Q: The target is the cyclophilin TM1367-like domain-containing protein from Spirochaeta thermophila, with this sequence: MKVRLVIDEEVFEAELFDTPLGRAIAALLPVEGRGAFWGSEIYFPIALRRSLERPQELVQPGDLAYWPGGPSFCIFWGPTPISGPGEIRPASEVEVFGRITSDLAGFDRVKRPVVRVERVE
The binder is a nanobody, numbered straight along its chain, and the starting parent sequence is: QVQLVESGGGLVQAGDSLRLACAASGITFNRYIMGWFRQAPGKEREYIARISYSGSYAYYADSVKGRYTISRDNAKNTAYLQMNSLKPEDTANYYCAAKKVTHPYDDLEDFDYWGQGTQVTVSS

Co-folded model of the target and the binder:
Amino acid sequence: MKVRLVIDEEVFEAELFDTPLGRAIAALLPVEGRGAFWGSEIYFPIALRRSLERPQELVQPGDLAYWPGGPSFCIFWGPTPISGPGEIRPASEVEVFGRITSDLAGFDRVKRPVVRVERVE
Amino acid sequence: QVQLVESGGGLVQAGDSLRLACAASGITFNRYIMGWFRQAPGKEREYIARISYSGSYAYYADSVKGRYTISRDNAKNTAYLQMNSLKPEDTANYYCAAKKVTHPYDDLEDFDYWGQGTQVTVSS
């Protein structure tokens, strides 16, 4: 499923994976929230409670992931405060449910962690 | 016993540069976020910079962005603060601090260990 992320005044194109988690997130759209930065990550709360089926300790640039502890929608574009060299390490285990498909350079212009996620027709 | 020892402070003139060092002992240094704070006379302590475990990410307060660079050498258990284009308003006692992230999304401004500070005085 193709989605649009509007973060601050920047627009990103993304795709949600056809997984049980990806479909659960898609069913909540549109979502919006004011999140927080954690290194090169923004996370914001979402109204979804579920266990991880495919937990991961590492992610890739542009990954969209779910953290059950918030619960949170997590957006990664670079290293976090606890990342080792050449890796992106979330604050805790997450499950990736999508990925940004457009250029990540727009994150350099993001100043406020205000996020809206919506379907693209 | 954890110790953080700052060095490199002193008296300089406006426009000068200084490099502070923070030598750490008693911790697994590459598992700690390092930060720099400063406190001028009569003012509250200011959080000015932070560097991730590996050095791959750094944060700077707006007051020092573009003039200060935080770095670390994990082989020497030492963090650094390069301060360029110093101004009289940068006059302060400078503290390094260390934090181990033990909970998801821990407060990155709430540090566990603190040095005793090193004085930087910038004359006009």
The structures and the changes in binding discussed here are all computed; none has been measured. Take Y105L first. Y105 is in the binder's CDR3, where it lies against the target's W38, E41, Y43, W67 and A91 and hydrogen-bonds to E41. Is the predicted effect of Y105L on affinity positive, negative, or null?

A: Negative, and by a large margin in the predictions. The model finds no placement of the L105 variant that can be trusted, so its new contacts can't be read. A likely reason is that leucine is greasy but has neither an aromatic ring nor a hydroxyl, so it can't replace tyrosine's stacking surface and its hydrogen bond. The parent sequence stays as it was.

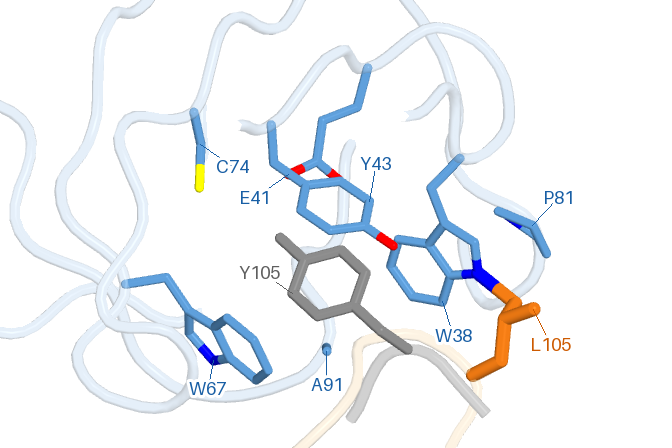
Y105L, with the old side chain in gray, the new one in orange and target residues including W38, E41, Y43 and W67 in blue. Throughout, dashed lines are the polar contacts of just the one model drawn; the text counts only contacts that most of the models share.

Q: Next is V101H, also in CDR3. V101 is a small, nonpolar residue resting on the target's W38 and I82. Does the V101H variant still hold onto the target as well as before, by prediction?

A: No, it is predicted to hold on much less well. The modelled pose is too uncertain to show what H101 touches. Histidine is larger and more polar than valine, which probably suits a spot between a tryptophan and an isoleucine poorly. The mutation is dropped.

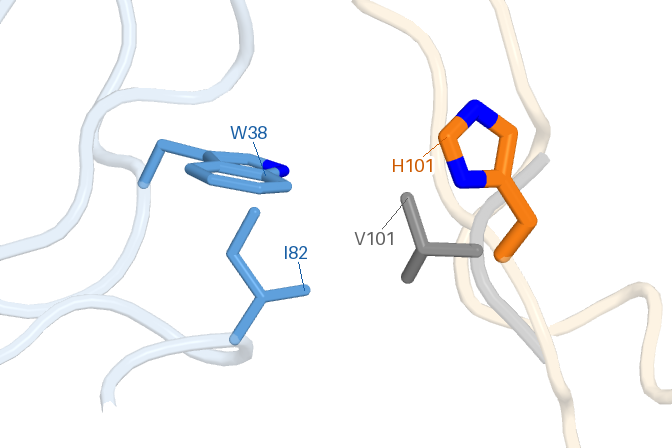
V101H laid onto the parent sequence's pose, with the target's W38 and I82.

Q: Back to position 105, this time with Y105A. The parent sequence still has the tyrosine, with its broad contact on W38, E41, Y43, W67 and A91 and its hydrogen bond to E41. Should I expect Y105A to boost binding?

A: No, expect a steep decline in predicted binding. Again the model offers no reliable pose to read contacts from. Alanine keeps only a stub of the side chain, so most of the surface that faced the target's aromatic residues is presumably gone, along with the hydroxyl. The parent sequence is unchanged.

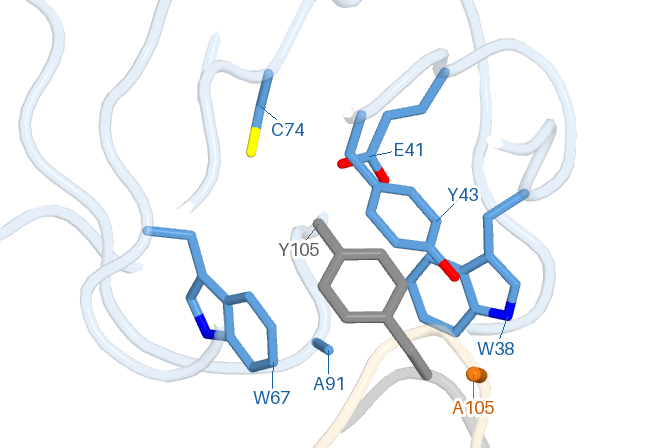
Y105A, with target residues including W38, E41, Y43 and W67.

Q: What about V101F? It puts a large aromatic ring where the small valine touches the target's W38 and I82. Is its predicted effect on affinity positive, negative, or null?

A: Negative, and strongly so in the predictions. No dependable pose comes out for F101. Phenylalanine is nonpolar like valine, so polarity can't be the complaint here; size is the likelier one. Histidine is also bigger than valine, so a tight fit at 101 would be consistent with both results. V101 remains.

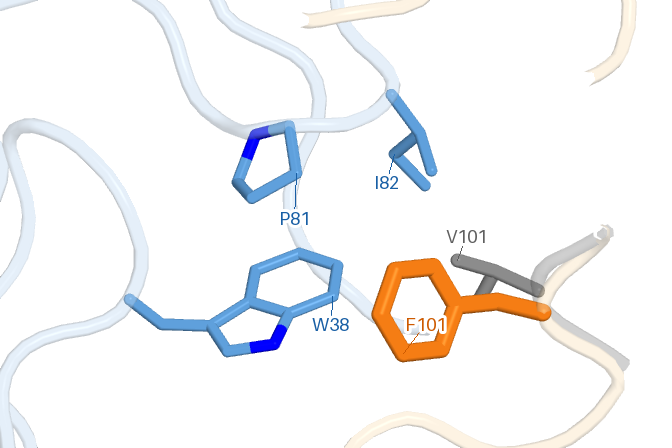
V101F laid onto the parent sequence's pose, with the target's W38, P81 and I82.

Q: Now CDR2, with Y53K. Y53 pairs with the target's P81 through a hydrogen bond between the two backbones, while its side chain rests on I82. Does the Y53K variant hold on as well as before, by prediction?

A: No, it is predicted to bind less well, a clear loss though not among the largest. The pose is too uncertain to tell whether the backbone bond survives. Lysine carries a positive charge on a flexible chain, which is probably a poor partner for the nonpolar I82. The mutation is not kept.

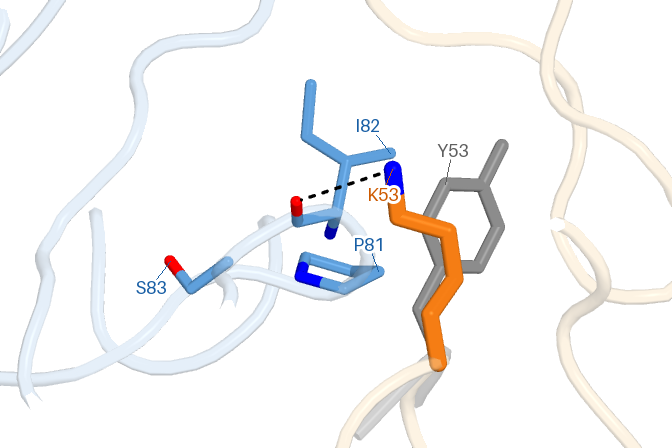
Y53K, with the target's P81, I82 and S83.

Q: P104S returns to CDR3. P104 sits against the target's W67, A91 and S92. Should I expect the swap to serine to boost binding?

A: No, expect a large drop in predicted binding. The model doesn't settle on a credible arrangement, so S104's contacts are unknown. Serine is smaller and more polar than proline, and likely offers W67 and A91 less nonpolar surface. P104 stays in the parent sequence.

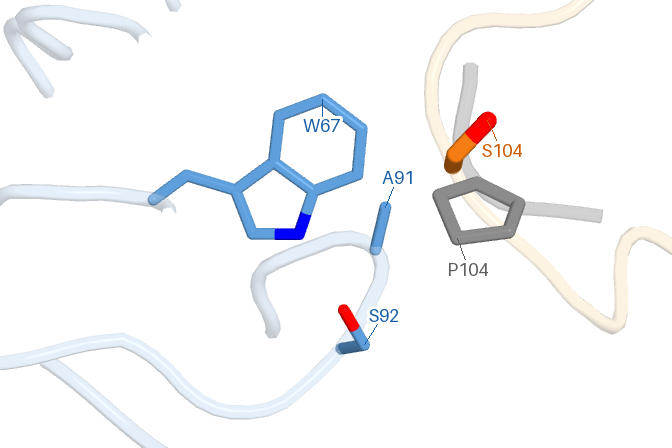
P104S, with the target's W67, A91 and S92.

Q: Then S54E, in CDR2. The side chain of S54 hydrogen-bonds to the backbone of the target's S83, and the residue also touches G84 and P85. Is the predicted effect of S54E on affinity positive, negative, or null?

A: Null, or close to it: the variant is predicted to bind about as well as its parent. E54 still lies against G84 and P85, but the hydrogen bond to S83 is no longer seen. The contacts don't show what makes up for that loss. With no predicted gain, the parent sequence keeps S54.

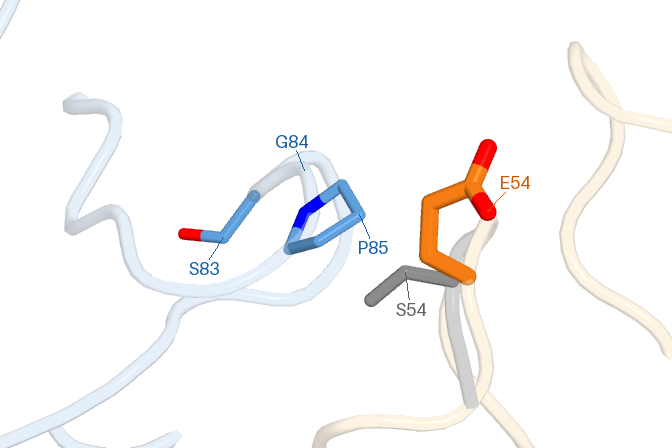
S54E, with the target's S83, G84 and P85.

Q: Y57E is a bigger change of character, from an aromatic residue to a negatively charged one. Y57 is near the end of CDR2 and touches the target's G39. Does the Y57E variant still hold onto the target as well as before, by prediction?

A: Yes, and much better, according to the predictions. E57 keeps the contact with G39 and adds one with P79. That extra contact is real in the model but seems too modest to explain so large a gain, and no hydrogen bond or salt bridge from E57 appears. The cause is therefore open. Y57E is carried forward, so the parent sequence now has E57.

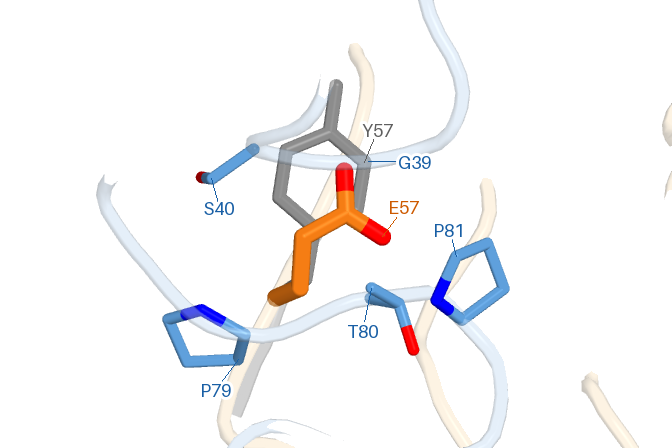
Y57E, with target residues including G39, P79 and P81.

Q: With E57 in place, consider S54T. S54 still hydrogen-bonds to the backbone of the target's S83 and touches G84 and P85, and threonine adds just one methyl group. Should I expect S54T to boost binding?

A: No, expect a marked decline in predicted binding. Oddly, T54 shows the same hydrogen bond to S83 and the same contacts with G84 and P85. The listed contacts don't explain the result, and extra bulk alone is a weak argument, since the larger glutamate was predicted to be tolerated here before Y57E came in. S54 stays.

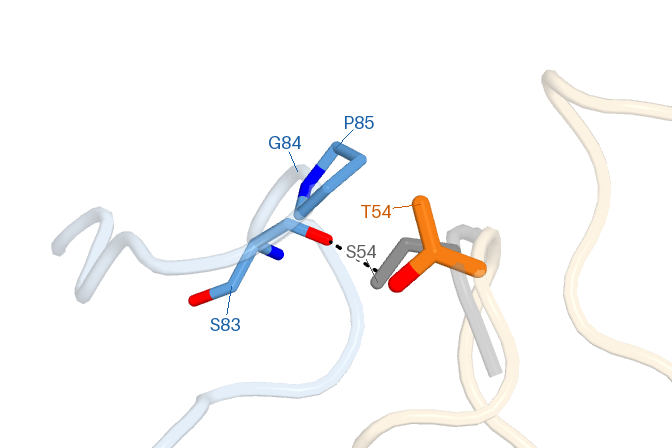
S54T, with the target's S83, G84 and P85.

Q: Next, Y53W. The parent sequence has Y53 bonded backbone to backbone with the target's P81, its ring against I82. Is the predicted effect of Y53W on affinity positive, negative, or null?

A: Negative, a plain loss by prediction. W53 keeps both the backbone hydrogen bond to P81 and the contact with I82, so the contact list gives no direct reason. Tryptophan's greater bulk may fit less comfortably, but that is only a guess. The mutation is set aside.

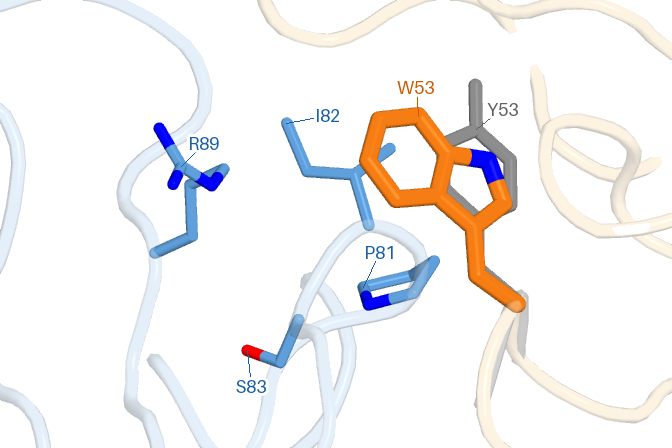
Y53W, with target residues including P81, I82 and S83.

Q: Y105M tries a long, flexible, nonpolar side chain at the CDR3 position that meets the target's W38, E41, Y43, W67 and A91. Does the variant hold on as well as the parent sequence, by prediction?

A: No, it is predicted to hold on far less well. There is no pose firm enough to reveal M105's contacts. Methionine has reach, but like leucine it lacks the ring and the hydroxyl that let tyrosine both face the aromatic residues and bond to E41. Y105 is retained.

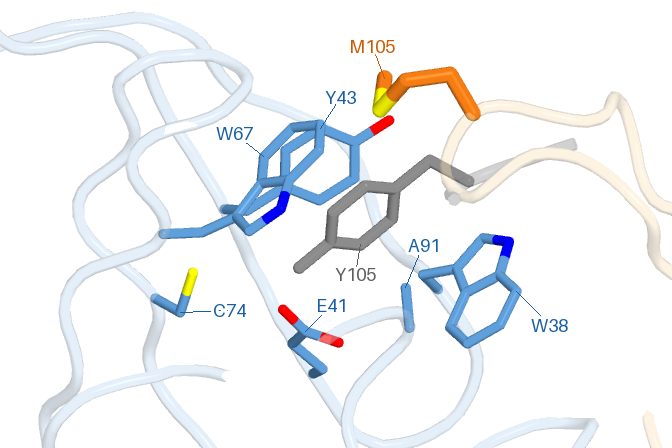
Y105M laid onto the parent sequence's pose, with target residues including W38, E41, Y43 and W67.

Q: Then Y105W, which does keep an aromatic side chain in that place, facing W38, Y43 and W67 and next to E41. Should I expect it to boost binding?

A: No, expect a severe decline in predicted binding. The modelled placement is again unreliable. Tryptophan is aromatic but larger than tyrosine and has no hydroxyl, so an aromatic ring by itself appears not to be enough. The parent sequence is still the one with Y57E alone.

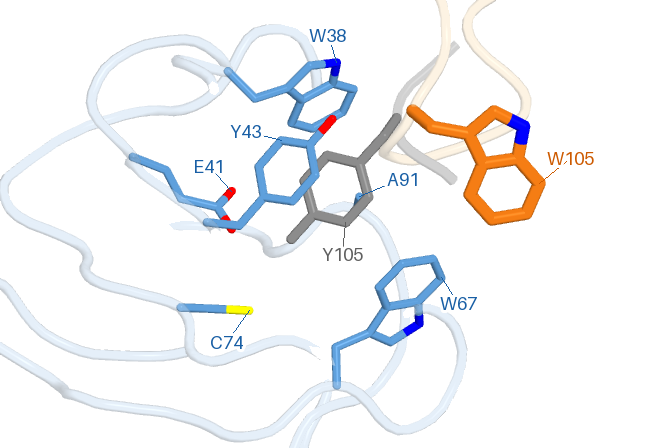
Y105W laid onto the parent sequence's pose, with target residues including W38, E41, Y43 and W67.

Q: S52N is in CDR2, where S52 touches the target's P81. Asparagine is a little longer and brings an amide group. Is its predicted effect on affinity positive, negative, or null?

A: Positive, a clear predicted gain. N52 still rests on P81 and now its side chain also hydrogen-bonds to the backbone of the target's T80. That new bond, within reach of the longer polar side chain, is the likely source of the improvement. S52N is carried forward, making the parent sequence S52N/Y57E.

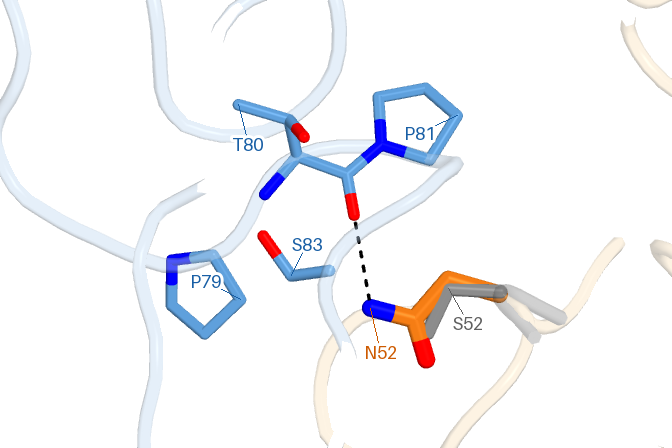
S52N, with target residues including P79, T80 and P81.

Q: Y105L can be asked again in this new parent sequence, where Y105 has the same partners as before: W38, E41, Y43, W67 and A91, with the hydrogen bond to E41. Does the variant hold on as well as its parent, by prediction?

A: No, much less well, according to the predictions. As in the original background, no trustworthy pose emerges. The two CDR2 mutations don't rescue leucine, which fits the idea that the ring and hydroxyl of tyrosine do a job other residues can't take over. The mutation is rejected again.

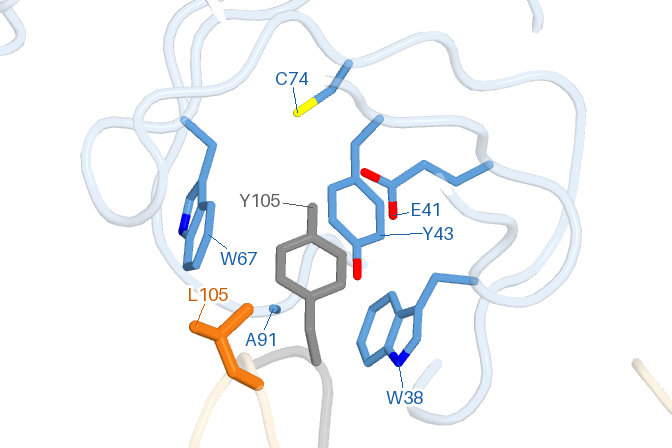
Y105L in the S52N/Y57E parent sequence, with target residues including W38, E41, Y43 and W67.

Q: Y53L swaps the CDR2 tyrosine for a smaller, purely nonpolar residue. Y53 has its backbone bond to the target's P81 and its contact with I82. Should I expect a boost in binding?

A: No, expect no real change in predicted binding. L53 keeps the backbone hydrogen bond to P81 and the contact with I82. A nonpolar side chain seems able to cover I82 without tyrosine's ring or hydroxyl. Being level isn't enough for adoption, so Y53 stays.

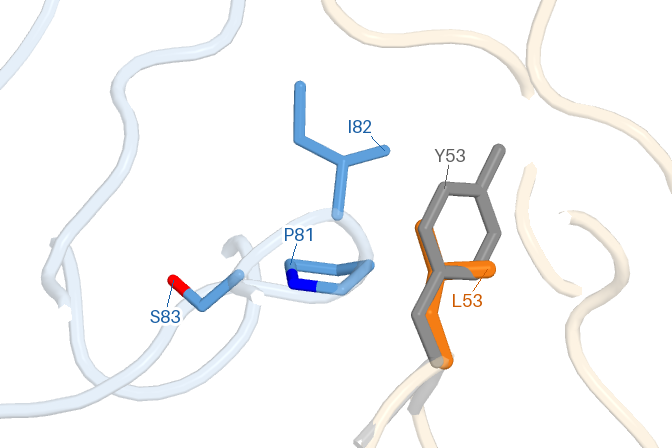
Y53L, with the target's P81, I82 and S83.

Q: And Y53I, in the same S52N/Y57E parent sequence? Isoleucine is also nonpolar, but branched close to the backbone, and it would replace the tyrosine that bonds to P81 and touches I82. Is its predicted effect on affinity positive, negative, or null?

A: Positive, a clear gain by prediction. I53 keeps the backbone hydrogen bond to P81 and the contact with I82, and also touches S83. The compact, nonpolar side chain probably fits well here, and the added contact may help. Y53I is carried forward.

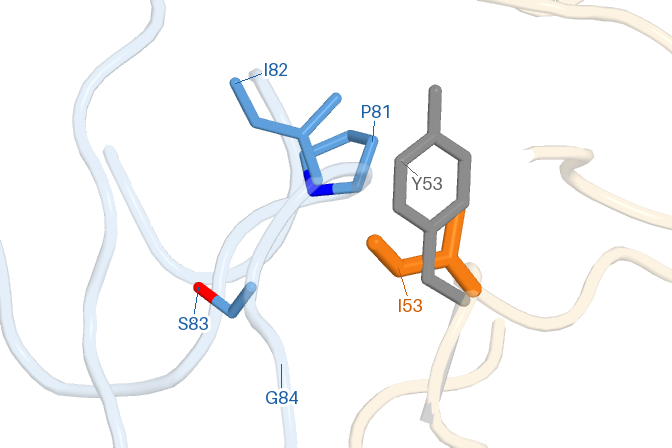
Y53I, with target residues including P81, I82 and S83.

Q: Which sequence does that leave as the best overall?

A: The variant S52N/Y53I/Y57E, which is predicted to bind far better than the starting sequence, with a confidently modelled interface: QVQLVESGGGLVQAGDSLRLACAASGITFNRYIMGWFRQAPGKEREYIARINISGSEAYYADSVKGRYTISRDNAKNTAYLQMNSLKPEDTANYYCAAKKVTHPYDDLEDFDYWGQGTQVTVSS

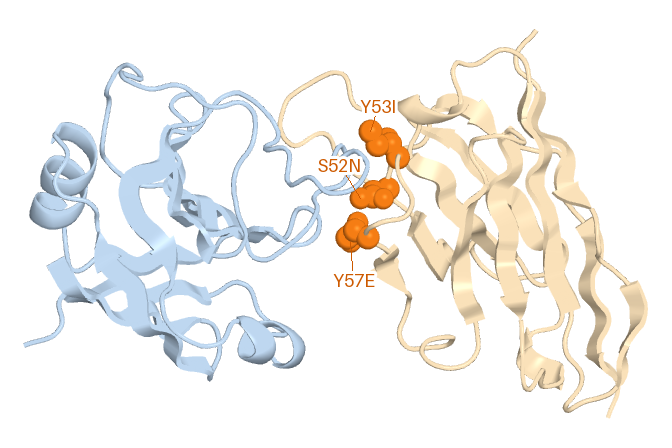
The whole complex, target in pale blue and binder in pale orange, with the mutated side chains N52, I53 and E57 as orange spheres.

Q: What does this target want from a binder, then?

A: The predictions favor leaving the CDR3 anchor alone. Position 105 wants tyrosine, facing W38, Y43 and W67 and bonded to E41: leucine, alanine, methionine and tryptophan are all predicted to be much worse. Position 101 favors a small nonpolar side chain against W38 and I82, since histidine and phenylalanine both fare badly. Position 104 favors proline over serine beside W67 and A91.

CDR2 is where the predicted gains lie, along the target's loop from P79 to P85. Position 52 favors asparagine, which can bond to the backbone of T80 while touching P81. Position 53 favors a compact nonpolar residue against I82: isoleucine is best, leucine matches tyrosine, and lysine and tryptophan are worse. Position 57 favors glutamate over tyrosine by a wide margin, though the contacts don't say why, and no other residue was tried there.

Position 54 calls for caution. Serine is the safe choice, glutamate is predicted to be about equal in the starting background, and threonine is much worse despite unchanged contacts. So a preserved contact list doesn't guarantee preserved binding, even in the predictions. The things to avoid are replacing Y105, adding bulk at 101, and putting a charged lysine or a bulky tryptophan at 53.